Side-chain preferences of an antibody Fv modelled against the RimM PRC barrel

An acidic surface interrupted by hydrophobic patches poses a mixed problem: a binder must cover greasy side chains without stranding the carboxylates and backbone groups beside them. The target here, the PRC barrel domain of ribosome maturation factor RimM from Francisella tularensis subsp. tularensis, presents such a surface on its strands and loops. All structures and outcomes below come from computation, and none from an assay.

Target sequence: EDEVYFKDLIGCSVKNINNDSFGVVVDIIETDANEVLVCKEDNSEYLIPYVKQYIVSEDLNSKKIVVDWEYDY

Starting Fv: VH: EVQLVESGGGLVQPGGSLRLSCVASGFTKGTYQYNWVRQAPGKGLEWLSYIYRFVNTTYYADSVKGRFTISRDNAKNSMYLQMNSLRAEDTAVYYCVRKWLILEPPFPLAYSYSWGQGTLVTVSS VL: DIVMTQSPLSLPVTPGEPASISCRSSQSLKSKPRNYLDWYLQKPGQSPQLLIYLASKRASGVPDRFSGSGSGTDFTLKISRVEAEDVGVYYCMQSFSGYTFGQGTRLEIK

Numbering is sequential along each chain. Binder residues are marked heavy or light, and unmarked residues belong to the target. Each variant is compared with the reference, the best design so far, which is initially the starting Fv.

The first variant combines heavy Tyr32 to Glu with light Phe96 to Val. The tyrosine lies against Ile29 and Val38 and hydrogen-bonds to Glu45, while the phenylalanine contacts Asn43. The pair leaves an equally good binder by prediction and is not kept. The glutamate sits near the like charges of Asp27 and Glu45, but new contacts from heavy Tyr111 to Glu45 and Leu47 may compensate. The valine still touches Asn43.

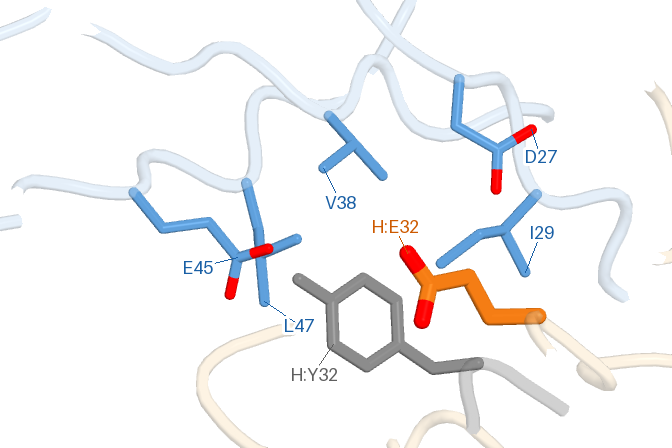
Heavy Tyr32 to Glu near Asp27, Ile29 and Glu45, with the old side chain gray, the new one orange and target residues blue. These views use one predicted model apiece and draw its polar contacts as dashes; the text goes by what most predictions agree on, which may be fewer bonds.

Heavy Leu101 to Met alters a CDR-H3 residue resting on Ile29 and Val36. The mutation appears neutral for predicted binding, and the reference stands. Methionine keeps both contacts and reaches Leu47, suggesting that this hydrophobic patch accommodates a longer chain without rewarding it.

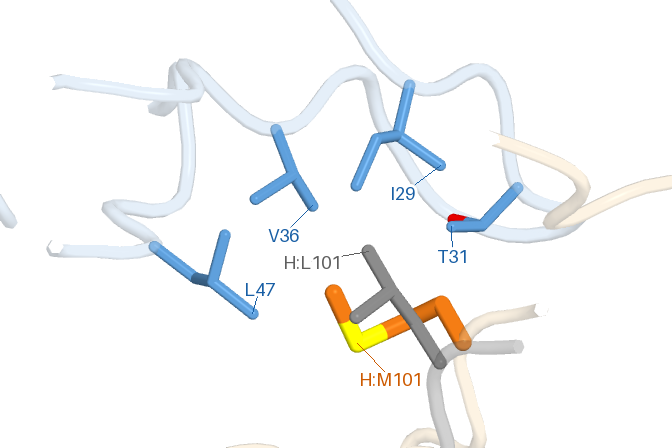
Heavy Leu101 to Met beside Ile29, Val36 and Leu47.

Heavy Tyr52 to Arg comes with light Ser97 to Gly. The tyrosine only grazes Asp27, Lys40 and Glu45, and the serine brushes Asn43. According to the model, the pair likely diminishes binding. The variant has no reliable placement on the target, so contacts cannot explain the loss.

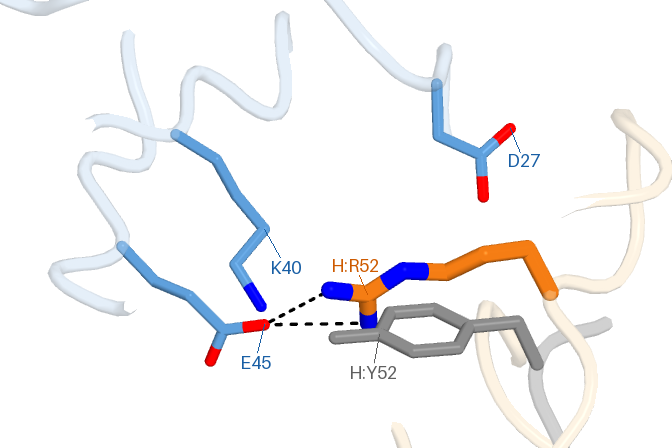
Heavy Tyr52 to Arg near Asp27, Lys40 and Glu45.

The next variant changes the same heavy Tyr52 to Phe, along with heavy Leu103 to Thr, where the leucine touches Thr31. The modelled interaction is preserved, and the reference is unchanged. Phenylalanine settles against Asp27, while threonine finds no steady partner. Either the hydroxyl and the leucine contribute little, or the two effects cancel.

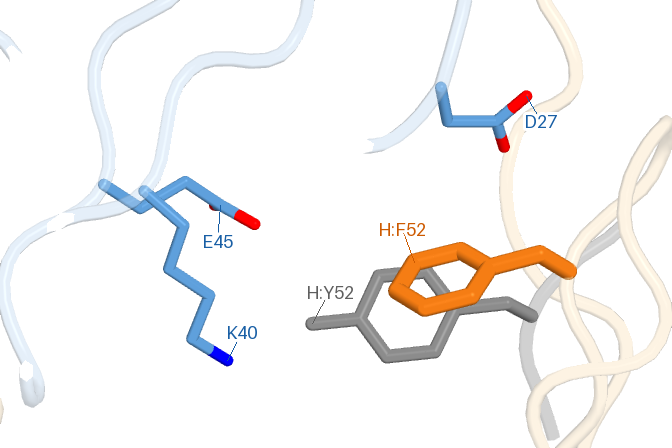
Heavy Tyr52 to Phe near Asp27, Lys40 and Glu45.

Light Pro33 to Glu and light Arg34 to Val alter CDR-L1, where the proline rests on Tyr71 and Asp72 and the arginine hydrogen-bonds to the backbone of Glu45 and Tyr73. Carrying both, the binder is impaired in predicted binding. Its position is too uncertain to assign contacts, but adding negative charge and removing positive charge plausibly suits this acidic surface poorly.

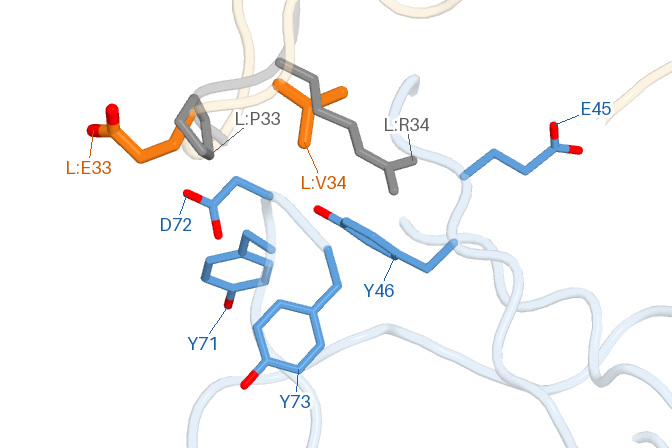
Light Pro33 to Glu and light Arg34 to Val near Glu45, Tyr71, Asp72 and Tyr73.

Heavy Phe54 to Asn is paired with heavy Leu101 to Val. The phenylalanine skims Asp27 and Ile28, and the leucine covers Ile29 and Val36. This variant gains predicted affinity and becomes the reference. Asparagine hydrogen-bonds to the Ile28 backbone, valine contacts Ile29 and Leu47, and heavy Val55 meets Asp27. An amide may serve the exposed strand backbone better than a ring, although either mutation could account for the gain.

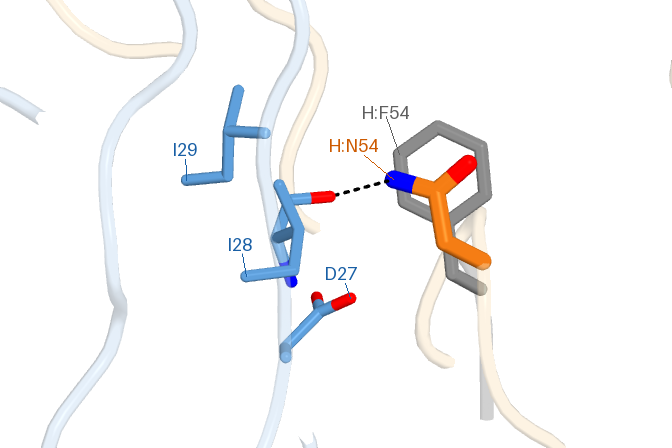
Heavy Phe54 to Asn beside Asp27, Ile28 and Ile29.

Light Ser31 to Arg and light Tyr36 to Val replace two residues that contact Ser44, the serine through a hydrogen bond. The tyrosine also bonds to the Glu45 backbone. Together they leave a much weaker binder by prediction, with no dependable bound arrangement. Valine cannot make the tyrosine's bond, and arginine may be too large for the serine's place.

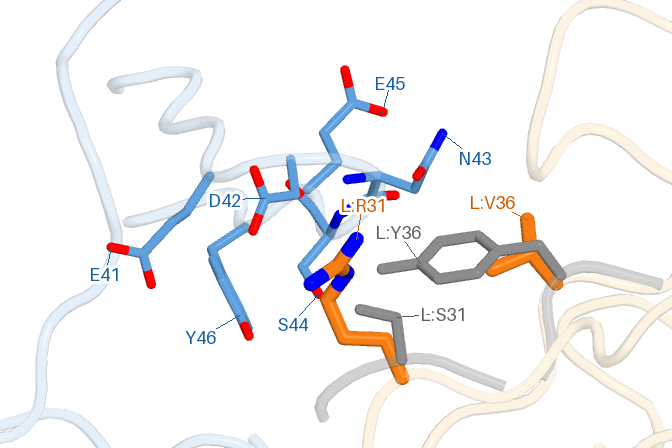
Light Ser31 to Arg and light Tyr36 to Val, overlaid on the earlier design's pose near Asn43, Ser44 and Glu45.

Heavy Gly30 to Asn adds a side chain where CDR-H1 forms a backbone-to-backbone hydrogen bond with Glu30. In the model it appears to boost binding, and it joins the reference. The bond survives, asparagine lies against Thr31, and neighbouring contacts shift, with heavy Lys29 moving from Thr31 to Glu30. A modest side chain probably fills space that glycine leaves empty.

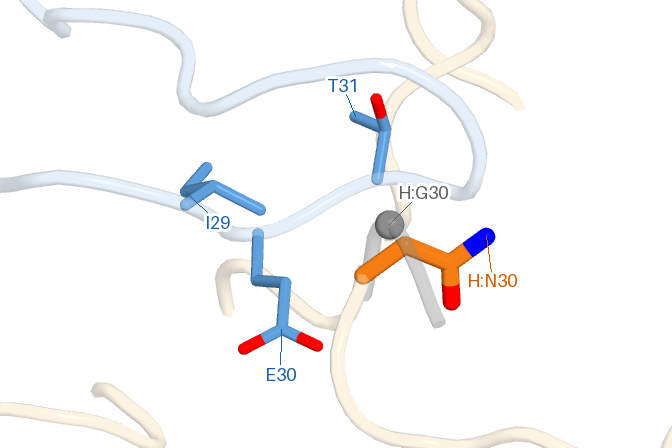
Heavy Gly30 to Asn beside Ile29, Glu30 and Thr31.

Heavy Asn30 to Ile revisits that contact with Glu30 and Thr31, together with light Tyr36 to Ile at the bond to the Glu45 backbone. The calculation indicates that the pair likely diminishes binding severely. Heavy Ile30 touches Ile29 and Thr31 but loses the backbone bond, and light Ile36 has no lasting contact. New hydrogen bonds elsewhere in the heavy chain apparently cannot offset these losses.

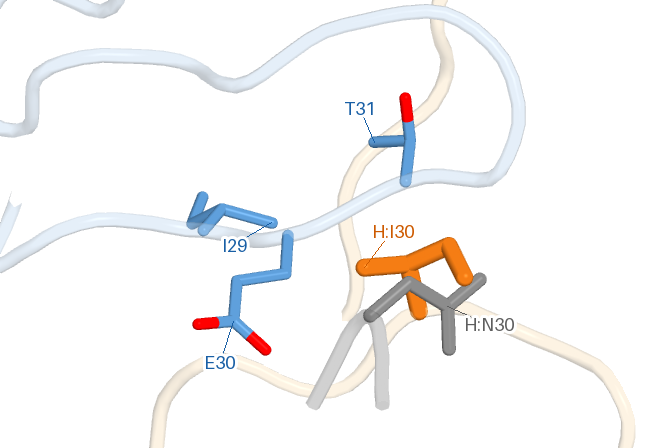
Heavy Asn30 to Ile beside Ile29, Glu30 and Thr31.

Heavy Asn54 to Arg accompanies heavy Phe107 to His. In the reference, the asparagine bonds to Asp27 and the Ile28 backbone, and the phenylalanine sits against target Tyr54 and Trp69. The predicted interaction is greatly weakened. Arginine keeps the Ile28 bond and forms a salt bridge with Glu30 but gives up the bond to Asp27, while histidine contacts only Tyr73. The lost aromatic packing may outweigh the new charge pair.

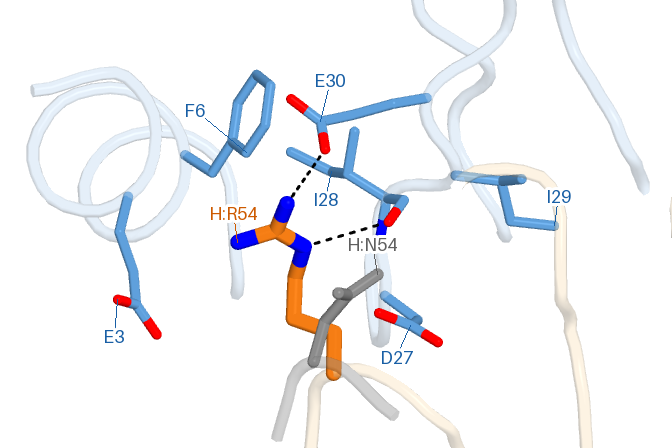
Heavy Asn54 to Arg near Phe6, Asp27, Ile28 and Glu30.

Heavy Pro108 to Arg and heavy Leu109 to Phe change adjacent CDR-H3 residues, the proline touching Tyr73 and the leucine Val36, Leu47 and Pro49. Carrying both, the binder is improved in predicted binding and becomes the reference. Arginine stays on Tyr73, and phenylalanine keeps the leucine's partners while adding Thr31 and Asn34. Fuller coverage of the hydrophobic patch is a plausible cause, though neither mutation is tested alone.

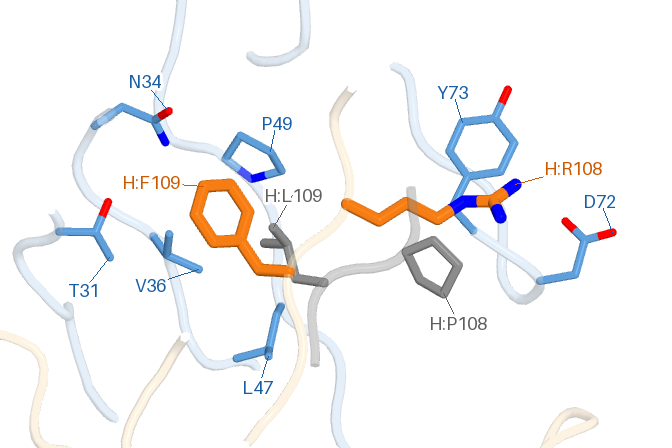
Heavy Pro108 to Arg and heavy Leu109 to Phe near Thr31, Asn34, Val36, Leu47, Pro49 and Tyr73.

Heavy Asn54 to Tyr and light Arg34 to Gln replace hydrogen-bonding residues, the first engaging Asp27 and Ile28, the second the backbone of Glu45 and Tyr73. The variant loses much of its predicted affinity. Tyrosine rests on Phe6 and Asp27 without those bonds, and glutamine bonds to the Tyr71 backbone instead. Disruption at either site could be responsible.

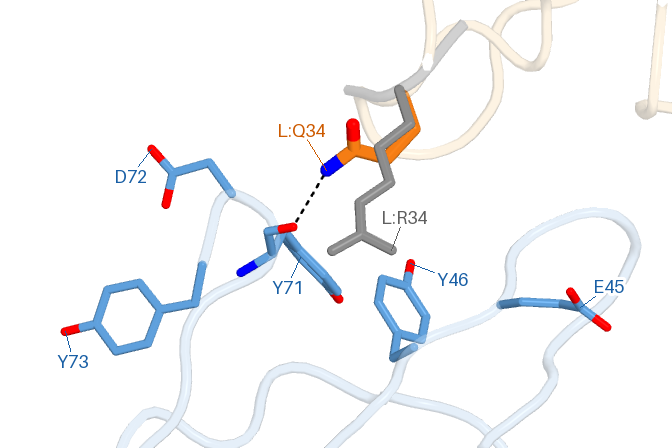
Light Arg34 to Gln near Glu45, Tyr71 and Tyr73.

Heavy Arg108 to Tyr, at the Tyr73 contact, is combined with heavy Tyr111 to Arg, where the ring lies on Glu45 and Leu47 and bonds to Glu45. The pair leaves a far weaker binder by prediction. Heavy Arg111 forms a salt bridge with Glu45, but heavy Tyr108 has no stable partner and heavy Phe109 loses Thr31 and Asn34. The loop may sit less snugly as a whole.

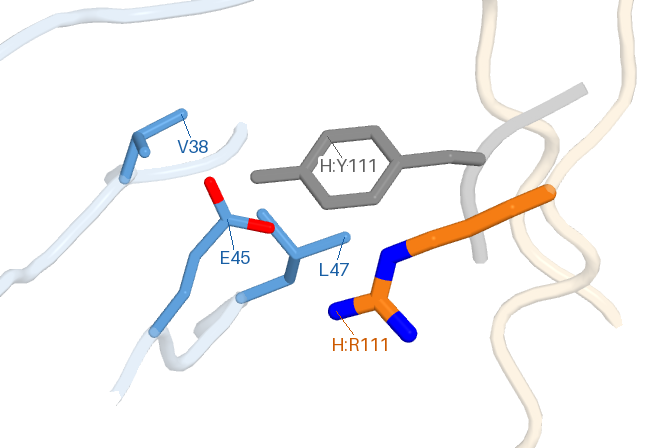
Heavy Tyr111 to Arg beside Val38, Glu45 and Leu47.

Heavy Asn54 to Gly removes the side chain at the bonds to Asp27 and Ile28. This single mutation appears to compromise modelled binding. Glycine scarcely reaches Asp27, and heavy Tyr32 also loses contact with it. The result supports a contribution from the asparagine itself, probably through its hydrogen bonds.

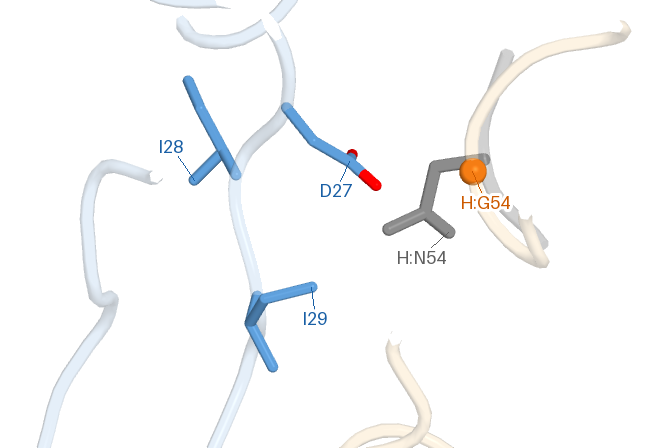
Heavy Asn54 to Gly beside Asp27, Ile28 and Ile29.

Heavy Val101 to Pro is made with light Tyr36 to Phe. The valine touches Ile29, Thr31 and Leu47, while the tyrosine contacts Ser44 and bonds to the Glu45 backbone. By the model's account, the pair likely diminishes binding sharply. Proline retains only Ile29, and phenylalanine, lacking the hydroxyl, merely grazes Asn43 and Glu45. Reduced packing and the missing bond may both matter.

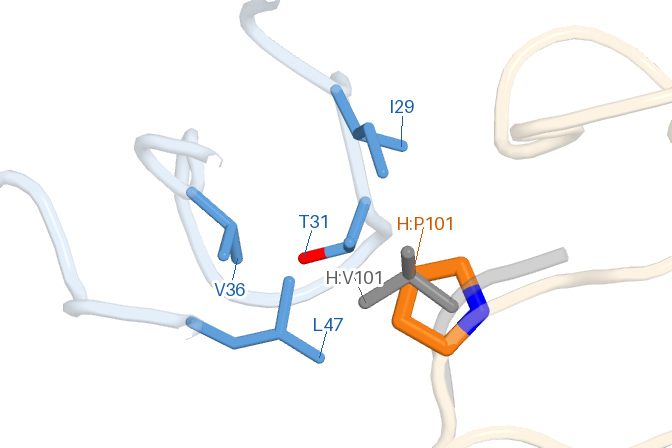
Heavy Val101 to Pro near Ile29, Thr31 and Leu47.

Heavy Asn30 to Tyr enlarges the residue that touches Thr31 and pairs with the Glu30 backbone. The predicted interaction is greatly weakened. Tyrosine keeps both contacts and adds packing and hydrogen bonds with Asp32, so the contacts do not explain the loss.

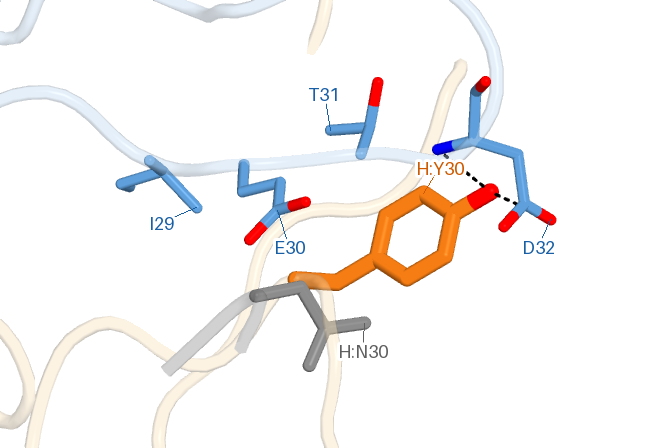
Heavy Asn30 to Tyr beside Glu30, Thr31 and Asp32.

The best design overall carries heavy Gly30 to Asn, Phe54 to Asn, Leu101 to Val, Pro108 to Arg and Leu109 to Phe, with the light chain unchanged. It is predicted to bind far better than the starting Fv, and its interface is modelled with confidence.

Final Fv: VH: EVQLVESGGGLVQPGGSLRLSCVASGFTKNTYQYNWVRQAPGKGLEWLSYIYRNVNTTYYADSVKGRFTISRDNAKNSMYLQMNSLRAEDTAVYYCVRKWVILEPPFRFAYSYSWGQGTLVTVSS VL: DIVMTQSPLSLPVTPGEPASISCRSSQSLKSKPRNYLDWYLQKPGQSPQLLIYLASKRASGVPDRFSGSGSGTDFTLKISRVEAEDVGVYYCMQSFSGYTFGQGTRLEIK

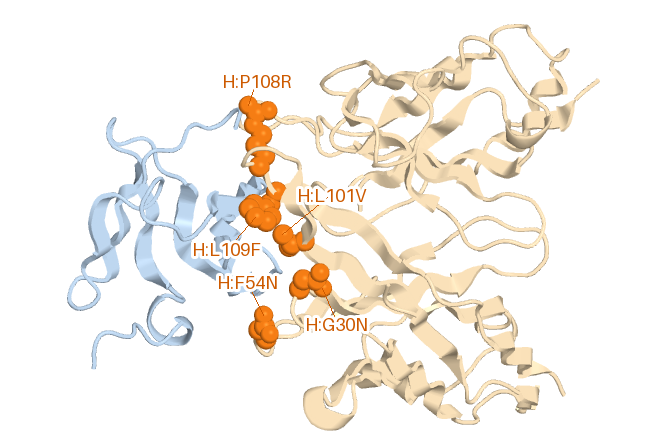
The final complex, with the target pale blue, the binder pale orange and side chains that differ from the start as orange spheres.

The predictions favor hydrophobic coverage flanked by well-placed hydrogen bonds. Heavy Val101 and heavy Phe109 cover the patch formed by Ile29, Val36, Leu47 and Pro49, heavy Phe107 meets target Tyr54 and Trp69, and heavy Arg108 and heavy Tyr111 rest on Tyr73 and Glu45, respectively. Along Asp27 to Thr31, the preference is for compact amides at heavy positions 30 and 54, the two choices supported by single mutations.

In the light chain, the predictions favor retaining Ser31, Arg34 and Tyr36, which bond to target Ser44 and to the backbone of target Glu45 and Tyr73. Every variant altering them fares worse, though always with a second mutation present. They disfavor a bulky ring at heavy position 30, glycine at heavy position 54, and trading established hydrogen bonds or aromatic packing for charge. Even on this acidic target, a new salt bridge does not ensure better predicted binding.